# Fitting a nanobody to a site of helices and strand

A surface that mixes charged helical side chains, nonpolar patches and an exposed strand poses a chemical problem: a binder must cover the greasy parts while replacing the hydrogen bonds that polar groups lose when water leaves. Here that surface belongs to a methyltransferase domain-containing protein from Carboxydocella, possibly a single domain of it, and the binder is a 113-residue nanobody. All structures are model-generated, and binding effects are predicted by scoring those interfaces, not measured.

Target sequence: MAAVKSLLLLEPLFQREKVRRVLDYGAGTLRNTRYLLNRGYTVYITDLPAQLEKVAGQARTSGVKGILAVDELEDTSLCLDLVTCNFVFNIIEDEREKQRLLSNVWRNLRPGGLFLLDVAYRRPGSGRNTLTEEEIEARVIPAGFSRVAVICRGQTLTVLFRRVPLVATKMVS

Starting nanobody: QVQLQESGGGLVQPGGSLRLSCAASGTIFKFSPMGWYRQAPGKERELVASITFYDIIMYAESVEGRFTISRDNVKNTLYLQMNSLKPEDTAMYYCRDFDRDSWGQGTQVTVSS

Predicted structure:
Amino acid sequence: MAAVKSLLLLEPLFQREKVRRVLDYGAGTLRNTRYLLNRGYTVYITDLPAQLEKVAGQARTSGVKGILAVDELEDTSLCLDLVTCNFVFNIIEDEREKQRLLSNVWRNLRPGGLFLLDVAYRRPGSGRNTLTEEEIEARVIPAGFSRVAVICRGQTLTVLFRRVPLVATKMVS
Amino acid sequence: QVQLQESGGGLVQPGGSLRLSCAASGTIFKFSPMGWYRQAPGKERELVASITFYDIIMYAESVEGRFTISRDNVKNTLYLQMNSLKPEDTAMYYCRDFDRDSWGQGTQVTVSS
Repeated sequence: MAAVKSLLLLEPLFQREKVRRVLDYGAGTLRNTRYLLNRGYTVYITDLPAQLEKVAGQARTSGVKGILAVDELEDTSLCLDLVTCNFVFNIIEDEREKQRLLSNVWRNLRPGGLFLLDVAYRRPGSGRNTLTEEEIEARVIPAGFSRVAVICRGQTLTVLFRRVPLVATKMVS
Repeated sequence: QVQLQESGGGLVQPGGSLRLSCAASGTIFKFSPMGWYRQAPGKERELVASITFYDIIMYAESVEGRFTISRDNVKNTLYLQMNSLKPEDTAMYYCRDFDRDSWGQGTQVTVSS
């Protein structure tokens, strides 16, 4: 089964960054999870509870290191090297849930860890559940990330981010 | 198009305090993610504090516990309260509206030894 092209394209960078431990955020049918496992990565997955129920047996058989619900991610700090989020961020309509995803990603990456984001790119007004590069960056950068690369390929926009040395603190005034 | 105007910079002794303001004009900036960057001579511009869409606040480790970001959506103003200032905090400070990708012109903060 073929992985999304962003993983293939960016794997040389992952090797240079010594990426080993990965979260597949929105693992779906495990297409990207299986690719990463076959390449020797340690892979965790998360998705909606209903989707996790469908794939849990297959995930364990494939050697997935951990299956975590979103609520469990809120309570973890896995010190991951990479989080991949392929065609998930653009379909979350609720901005609070987008922020929840970004907080989960940030908290579970090591400092300097990578966040790879694929979205469906479409002309304004031609498709729902699409985002521009500017809309992605406006949400991701203030959540503790810096942009590393942007790749446009056909109708896919890929943005690679890095967790910057920021801390998530609410200051009591 | 939004216009951003920083103010409140100046010269201060180590250990002192300053409060930076960033007034937004034009369209209402309600809920827009905002941040403060700084750039010291010869260095890259760095994010030092930010507020996300849902008021999650991030700080650079170098300023955590000393700086406080806040905003007043009625006045369309972003603030940076800077306490316990160090010479290393000397920089030009910029306000950014992430949603509109707009920057202010900057305000200088100088912490003399």

Numbering runs sequentially along each chain, without an antibody scheme. Mutations are always in the binder, and each design is built on and compared with the current lead, initially the starting nanobody.

## The CDR1 and CDR2 contacts

Q: What does F53Y do in CDR2?

A: It is predicted to be tolerated, with no clear change, so the lead stays. F53 rests against target R139, whereas Y53 only grazes target E95 and Q99. The added hydroxyl suits these polar surroundings but finds no hydrogen-bond partner.

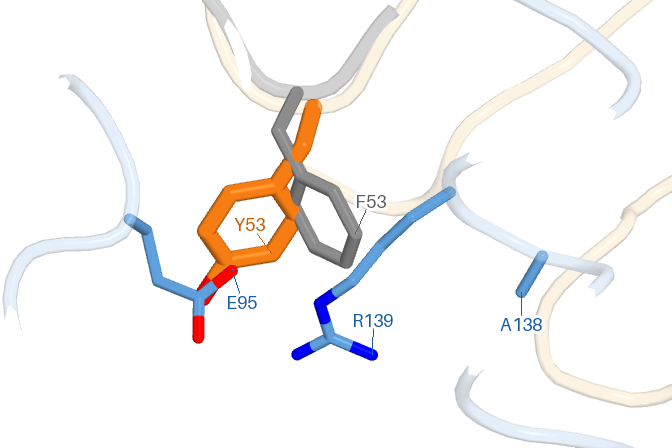
F53Y near target E95, A138 and R139, with the old side chain gray, the new one orange and target residues blue. Only one of the repeated predictions is pictured each time, with dashes for its possible hydrogen bonds; a bond that most other predictions lack is treated as absent in the text.

Q: How does Y59I, at the end of CDR2, fare?

A: This mutation is predicted to be advantageous and becomes the current lead. Both residues form a backbone hydrogen bond with target V167. Tyrosine also leans on target T169, a contact isoleucine lacks here but shows in some later models. Beta-branched residues favor strands, so I59 may steady the pairing, although the contacts alone do not explain the gain.

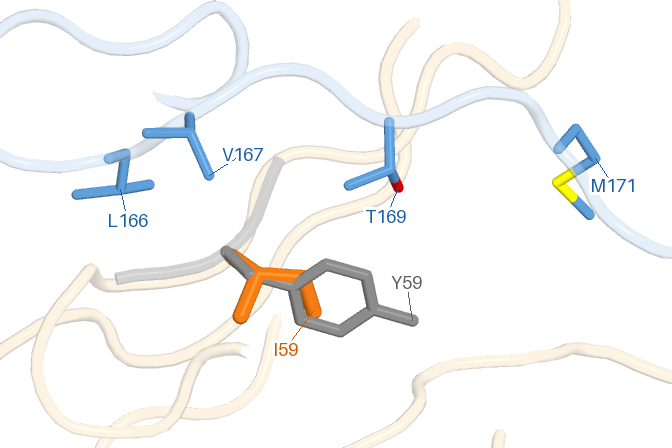
Y59I beside target L166, V167, T169 and M171.

Q: What follows from P33G in CDR1?

A: The prediction is that it is harmful, and it is dropped. P33 lies against target P142, while glycine makes no lasting contact. Binder M58 picks up target G144, but T52 loses target A143 and F53 loses target R139. Removing the rigid ring probably costs nonpolar contact and loosens the neighboring loops.

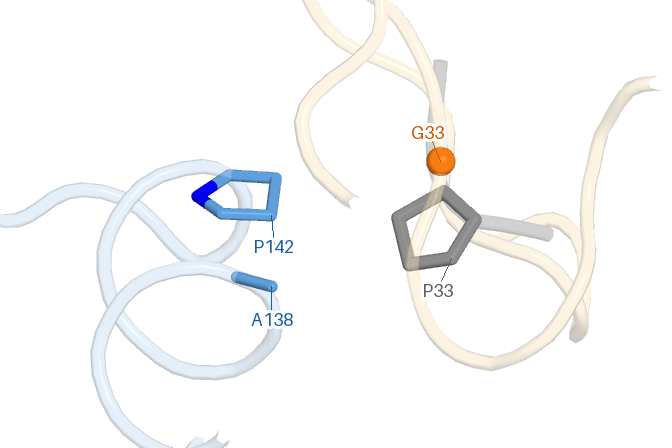
P33G with target A138 and P142.

Q: What is the effect of T52R in CDR2?

A: It is predicted to be strongly advantageous and joins Y59I in the lead. Threonine hydrogen-bonds to target Q99 and sits against P142 and A143. Arginine preserves these interactions and adds hydrogen bonds to target S103 and the Q99 backbone. Its long stem seems to cover the nonpolar patch while its guanidinium group reaches acceptors on the helix. Binder F53 also gains target E95 and Q99, though M58 loses target W106 and E64 loses target V167.

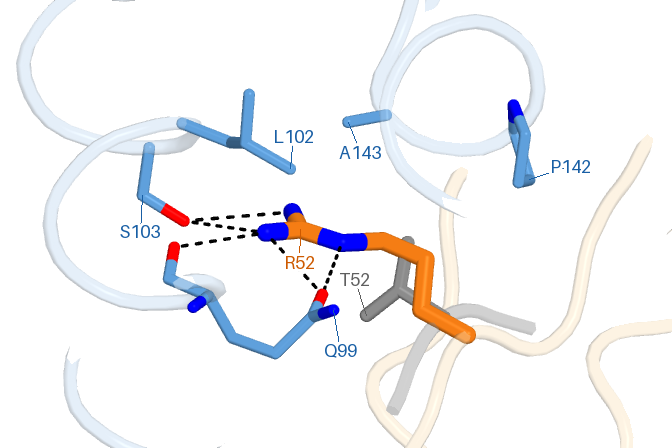
T52R among target Q99, L102, S103, P142 and A143.

## The CDR2 turn and its surroundings

Q: How does F53Y/D55S/R100K, spanning CDR2 and CDR3, compare?

A: The combination is predicted to be damaging and is set aside. Y53 meets the same target residues as F53, namely E95, Q99 and R139. S55 brushes target M171 and V172, where D55 has no persistent contact, and neither side chain at binder position 100 engages the target. These small changes do not identify a cause.

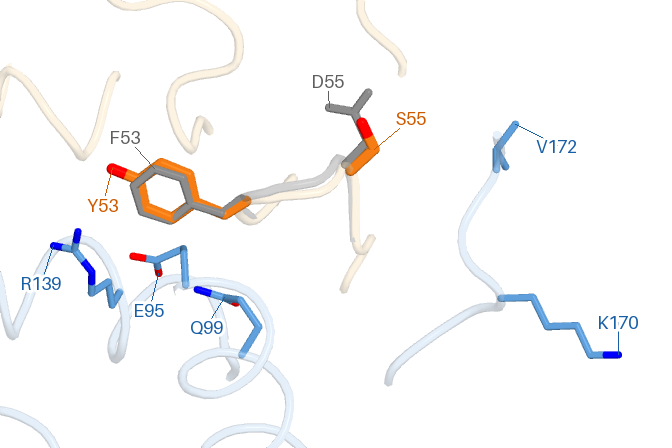
F53Y and D55S with target E95, Q99, R139, K170 and V172.

Q: And D55S alone?

A: On its own it is predicted to be harmful, so D55 stays. Serine skims target M171. Elsewhere, binder I57 gains target M171 and E64 regains target V167, while I59 loses target T169. Aspartate may stabilize the turn or complement nearby target K170 from a distance. This mutation could account for the preceding result too.

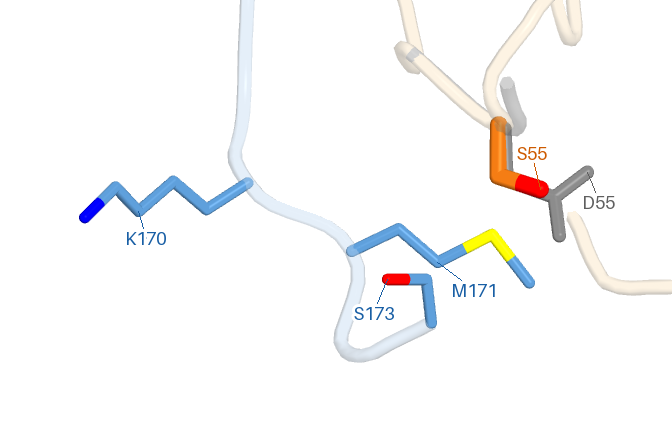
D55S near target K170, M171 and S173.

Q: What happens with S50D/D55A/I59V, all in CDR2?

A: This design is predicted to be severely damaging and is discarded. It yields no reliable binding arrangement, so new contacts cannot be read. In the lead, S50 hydrogen-bonds to the backbone of target P142, and I59 pairs with target V167. Aspartate is normally unable to donate that bond and would bring charge against a carbonyl, but losing D55 or shortening I59 may also contribute.

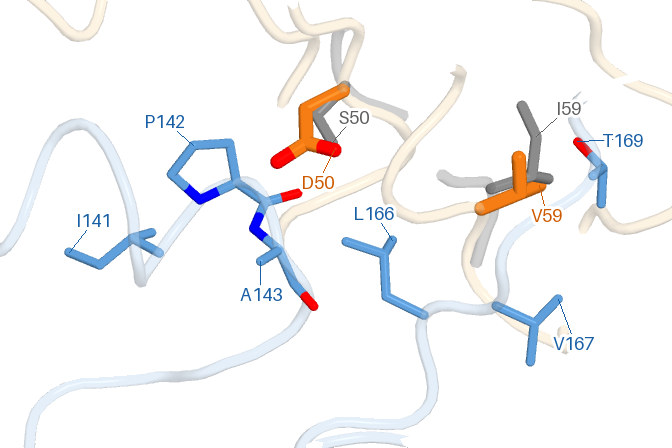
I59V and S50D, with the variant overlaid on the earlier pose, beside target I141, P142, A143, L166, V167 and T169.

Q: Does K30R in CDR1 matter?

A: It is predicted to be harmless but brings no gain, and K30 remains. Neither side chain holds a contact with the target, so this swap of positive charges probably faces solvent. Farther away, binder E64 gains target V167 and I59 loses target T169.

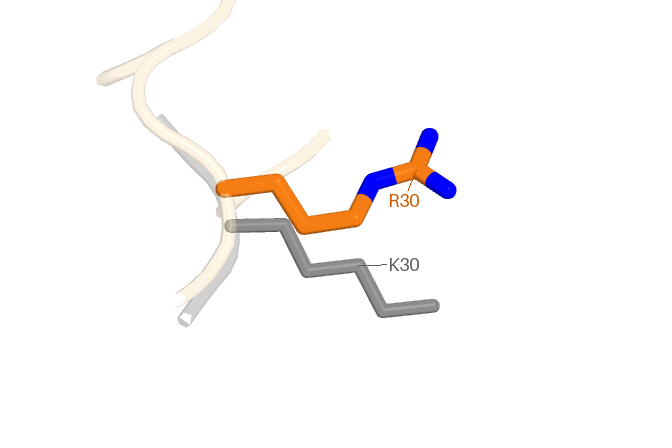
K30R, with no target residue close enough to draw.

Q: What about I57W in CDR2?

A: Tryptophan here is predicted to be very harmful and is not kept. I57 forms a backbone hydrogen bond with target T169, whereas the mutant cannot be placed with confidence. The bulky indole may crowd the strand pairing, or the strand may need isoleucine's branching.

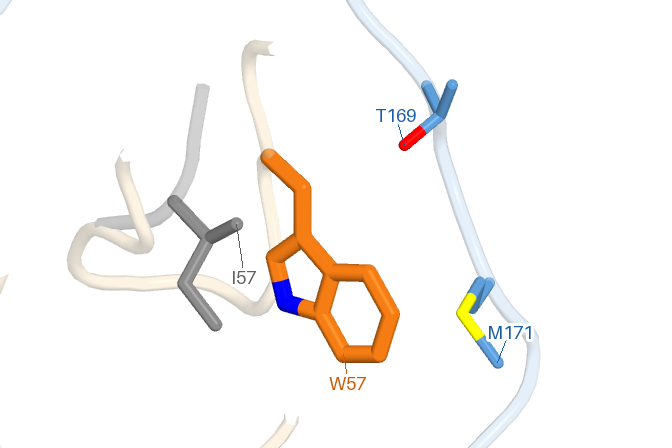
I57W next to target T169 and M171.

## The central binding face

Q: How does P33V/S50R/I59S, across CDR1 and CDR2, perform?

A: Together these mutations are predicted to be highly damaging, and the lead stands. No dependable complex emerges. In the lead, P33 lightly touches target A138 and P142, S50 bonds to the P142 backbone, and I59 lies along the target strand. Arginine may be too large for serine's place, and S59 may support a strand less well, but their effects cannot be separated.

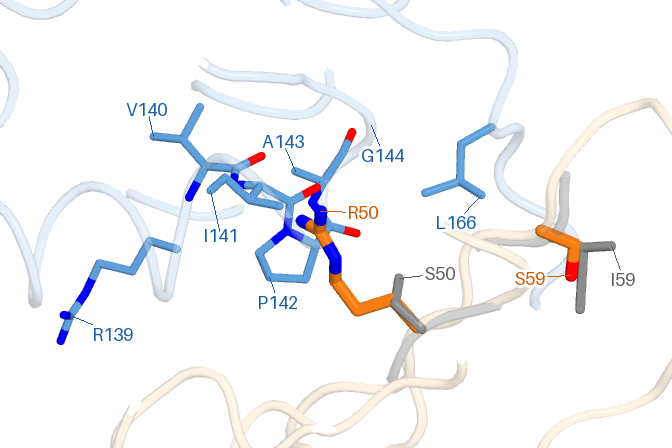
S50R and I59S, with the variant overlaid on the earlier pose, near target R139 through G144 and L166.

Q: What comes of P33D/R96K/F98S in CDR1 and CDR3?

A: The set is predicted to be very harmful and is dropped, with its placement uncertain. Binder F98 normally covers target A138, I141 and P142, with binder P33 and R96 at the patch's margins. Removing the aromatic ring and adding a nearby carboxylate plausibly spoils this nonpolar fit, though no mutation is isolated.

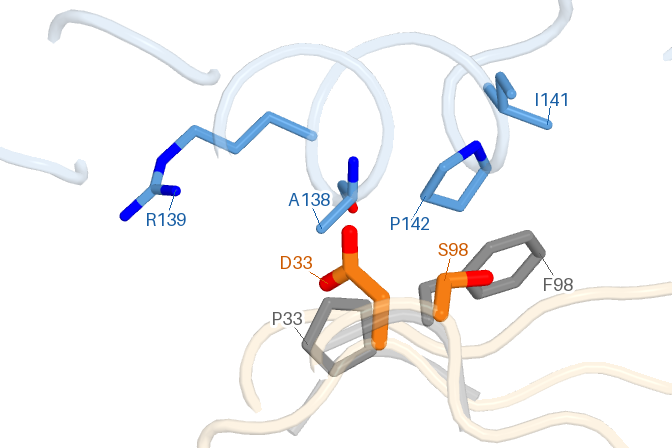
F98S and P33D, with the variant overlaid on the earlier pose, beside target A138, R139, I141 and P142.

Q: Where does R52S/Y54S/I59Y leave CDR2?

A: It is predicted to be severely damaging, so the lead is unchanged. The model finds no convincing docking. Serine is too short to reproduce R52's bonding to target Q99 and S103, S54 removes the ring that meets target E95 and R96, and Y59 reverses an earlier gain. The losses probably compound.

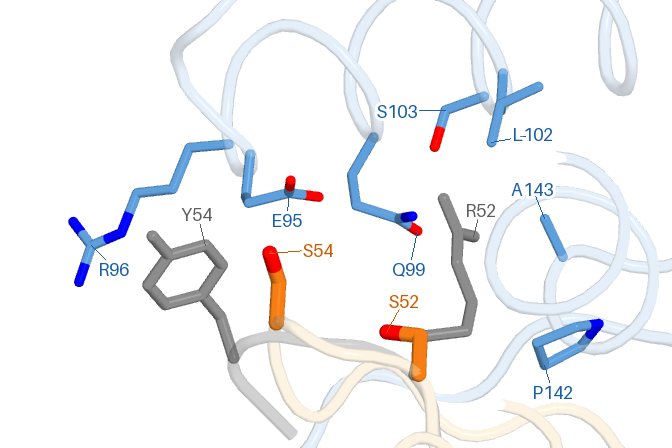
R52S and Y54S with target E95, R96, Q99, L102, S103, P142 and A143.

Q: What does S50F/F53T/R96F do across CDR2 and CDR3?

A: This combination is predicted to be highly harmful and is rejected. The nanobody docks differently: F50 meets target F87, I91 and A120 instead of P142, and F96 meets target G154 and Q155 instead of grazing I141. T53 keeps none of F53's contacts with target E95, Q99 and R139. The new rings may not fit the original interface, and their fresh contacts do not appear to compensate.

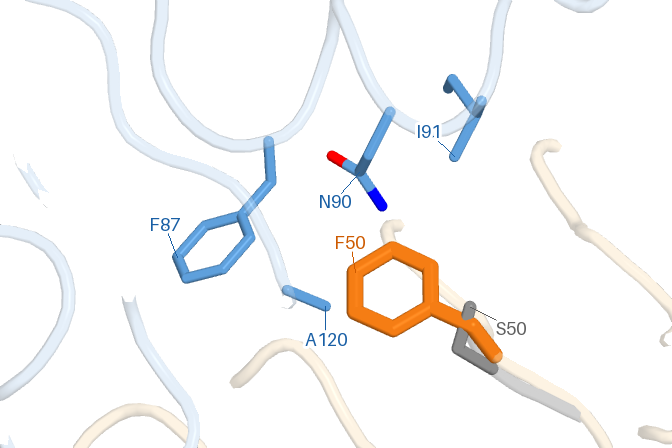
S50F, with the old binder overlaid on the new pose, near target F87, N90, I91 and A120.

Q: How is P33L/M58Q/I59V, in CDR1 and CDR2, received?

A: It is predicted to be strongly damaging and is not carried forward. No trustworthy complex shows the new contacts. In the lead, M58 nestles against target A143, L166, V167 and A168, a nonpolar environment that probably suits glutamine's amide poorly. The larger L33 near target P142 and the shorter V59 at the strand may share responsibility.

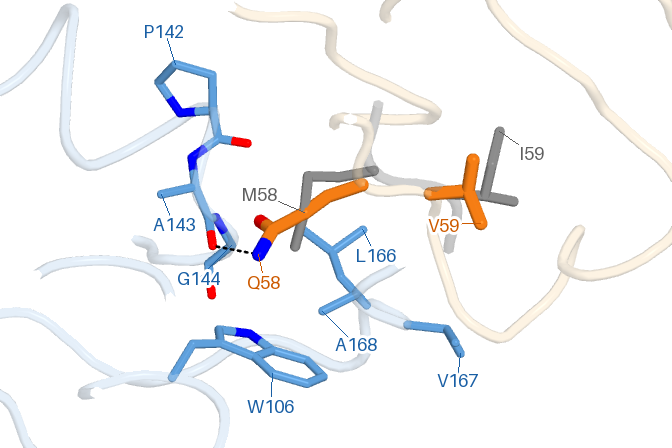
M58Q and I59V with target W106, P142, A143, G144, L166, V167 and A168.

## The CDR2 tip

Q: What results from F53Y/Y54D/R100K in CDR2 and CDR3?

A: The trio is predicted to be helpful, and all of it enters the current lead. Y53 retains target E95, Q99 and R139 and adds A138. D54 touches target Q99 in place of tyrosine's E95 and R96, while K100, like R100, stays clear. Binder I57 gains side contact with target T169, E64 regains target V167, and I56 loses target Q99. A smaller, polar residue at 54 may let the loop settle, but Y54D is never tested alone, so the credit stays with the group.

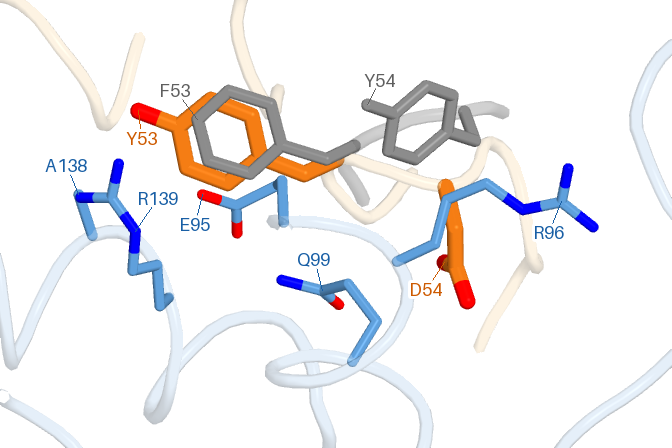
F53Y and Y54D among target E95, R96, Q99, A138 and R139.

Q: What does Y53W do at this tip?

A: It is predicted to be harmful, and Y53 stays. Tryptophan keeps target E95, Q99 and R139 and trades packing against A138 for a hydrogen bond to its backbone. However, binder R52 loses contact with target P142. The larger ring may shift its neighbor, costing more than the new bond returns.

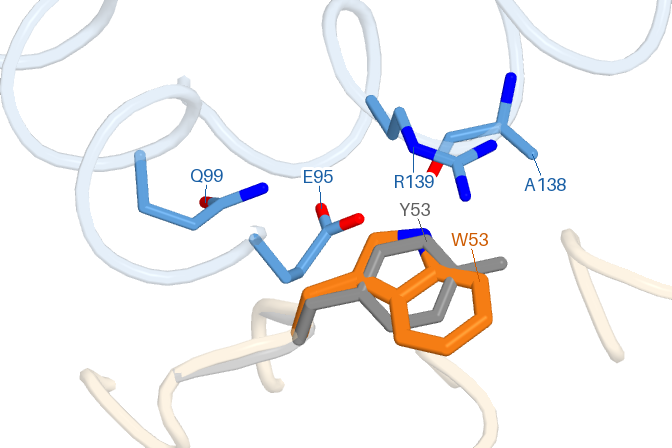
Y53W with target E95, Q99, A138 and R139.

## What this target wants

The best design carries T52R/F53Y/Y54D/Y59I/R100K. It is predicted to bind far better than the starting nanobody, and its interface is modelled with confidence.

Final nanobody: QVQLQESGGGLVQPGGSLRLSCAASGTIFKFSPMGWYRQAPGKERELVASIRYDDIIMIAESVEGRFTISRDNVKNTLYLQMNSLKPEDTAMYYCRDFDKDSWGQGTQVTVSS

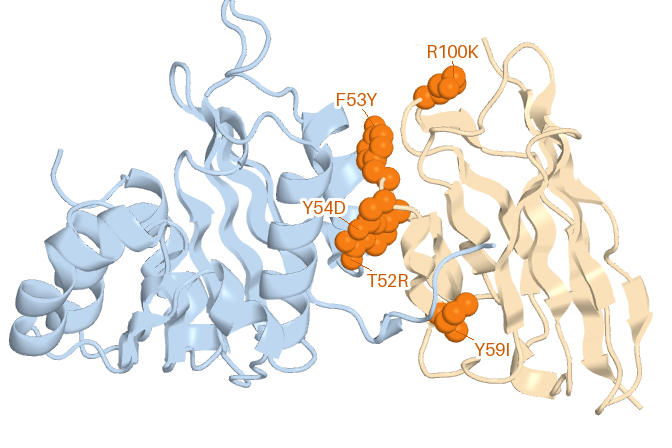
The final complex, with the target pale blue, the binder pale orange and side chains that differ from the start as orange spheres.

At the helices, the predictions favor a long hydrogen-bond donor at binder position 52, where arginine reaches target Q99 and S103. Around target P142, they favor proline at binder 33 and, on evidence from combined mutations only, a small donor at 50 and a nonpolar ring at 98. Binder position 53 accepts phenylalanine or tyrosine, and aspartate at 54 is favored in company with Y53 and K100.

Along the target strand, binder I57, I59 and E61 make backbone hydrogen bonds to target T169, V167 and P165, respectively. The models prefer isoleucine at 57 and 59, with nonpolar M58 between them against target W106 and L166. They also prefer keeping binder D55, despite its lack of direct contact.

The predictions argue against tryptophan at binder 53 or 57, glycine at 33 and serine at 55. Less directly, they discourage bulk or charge at 50 and polar replacements at 58 or 98.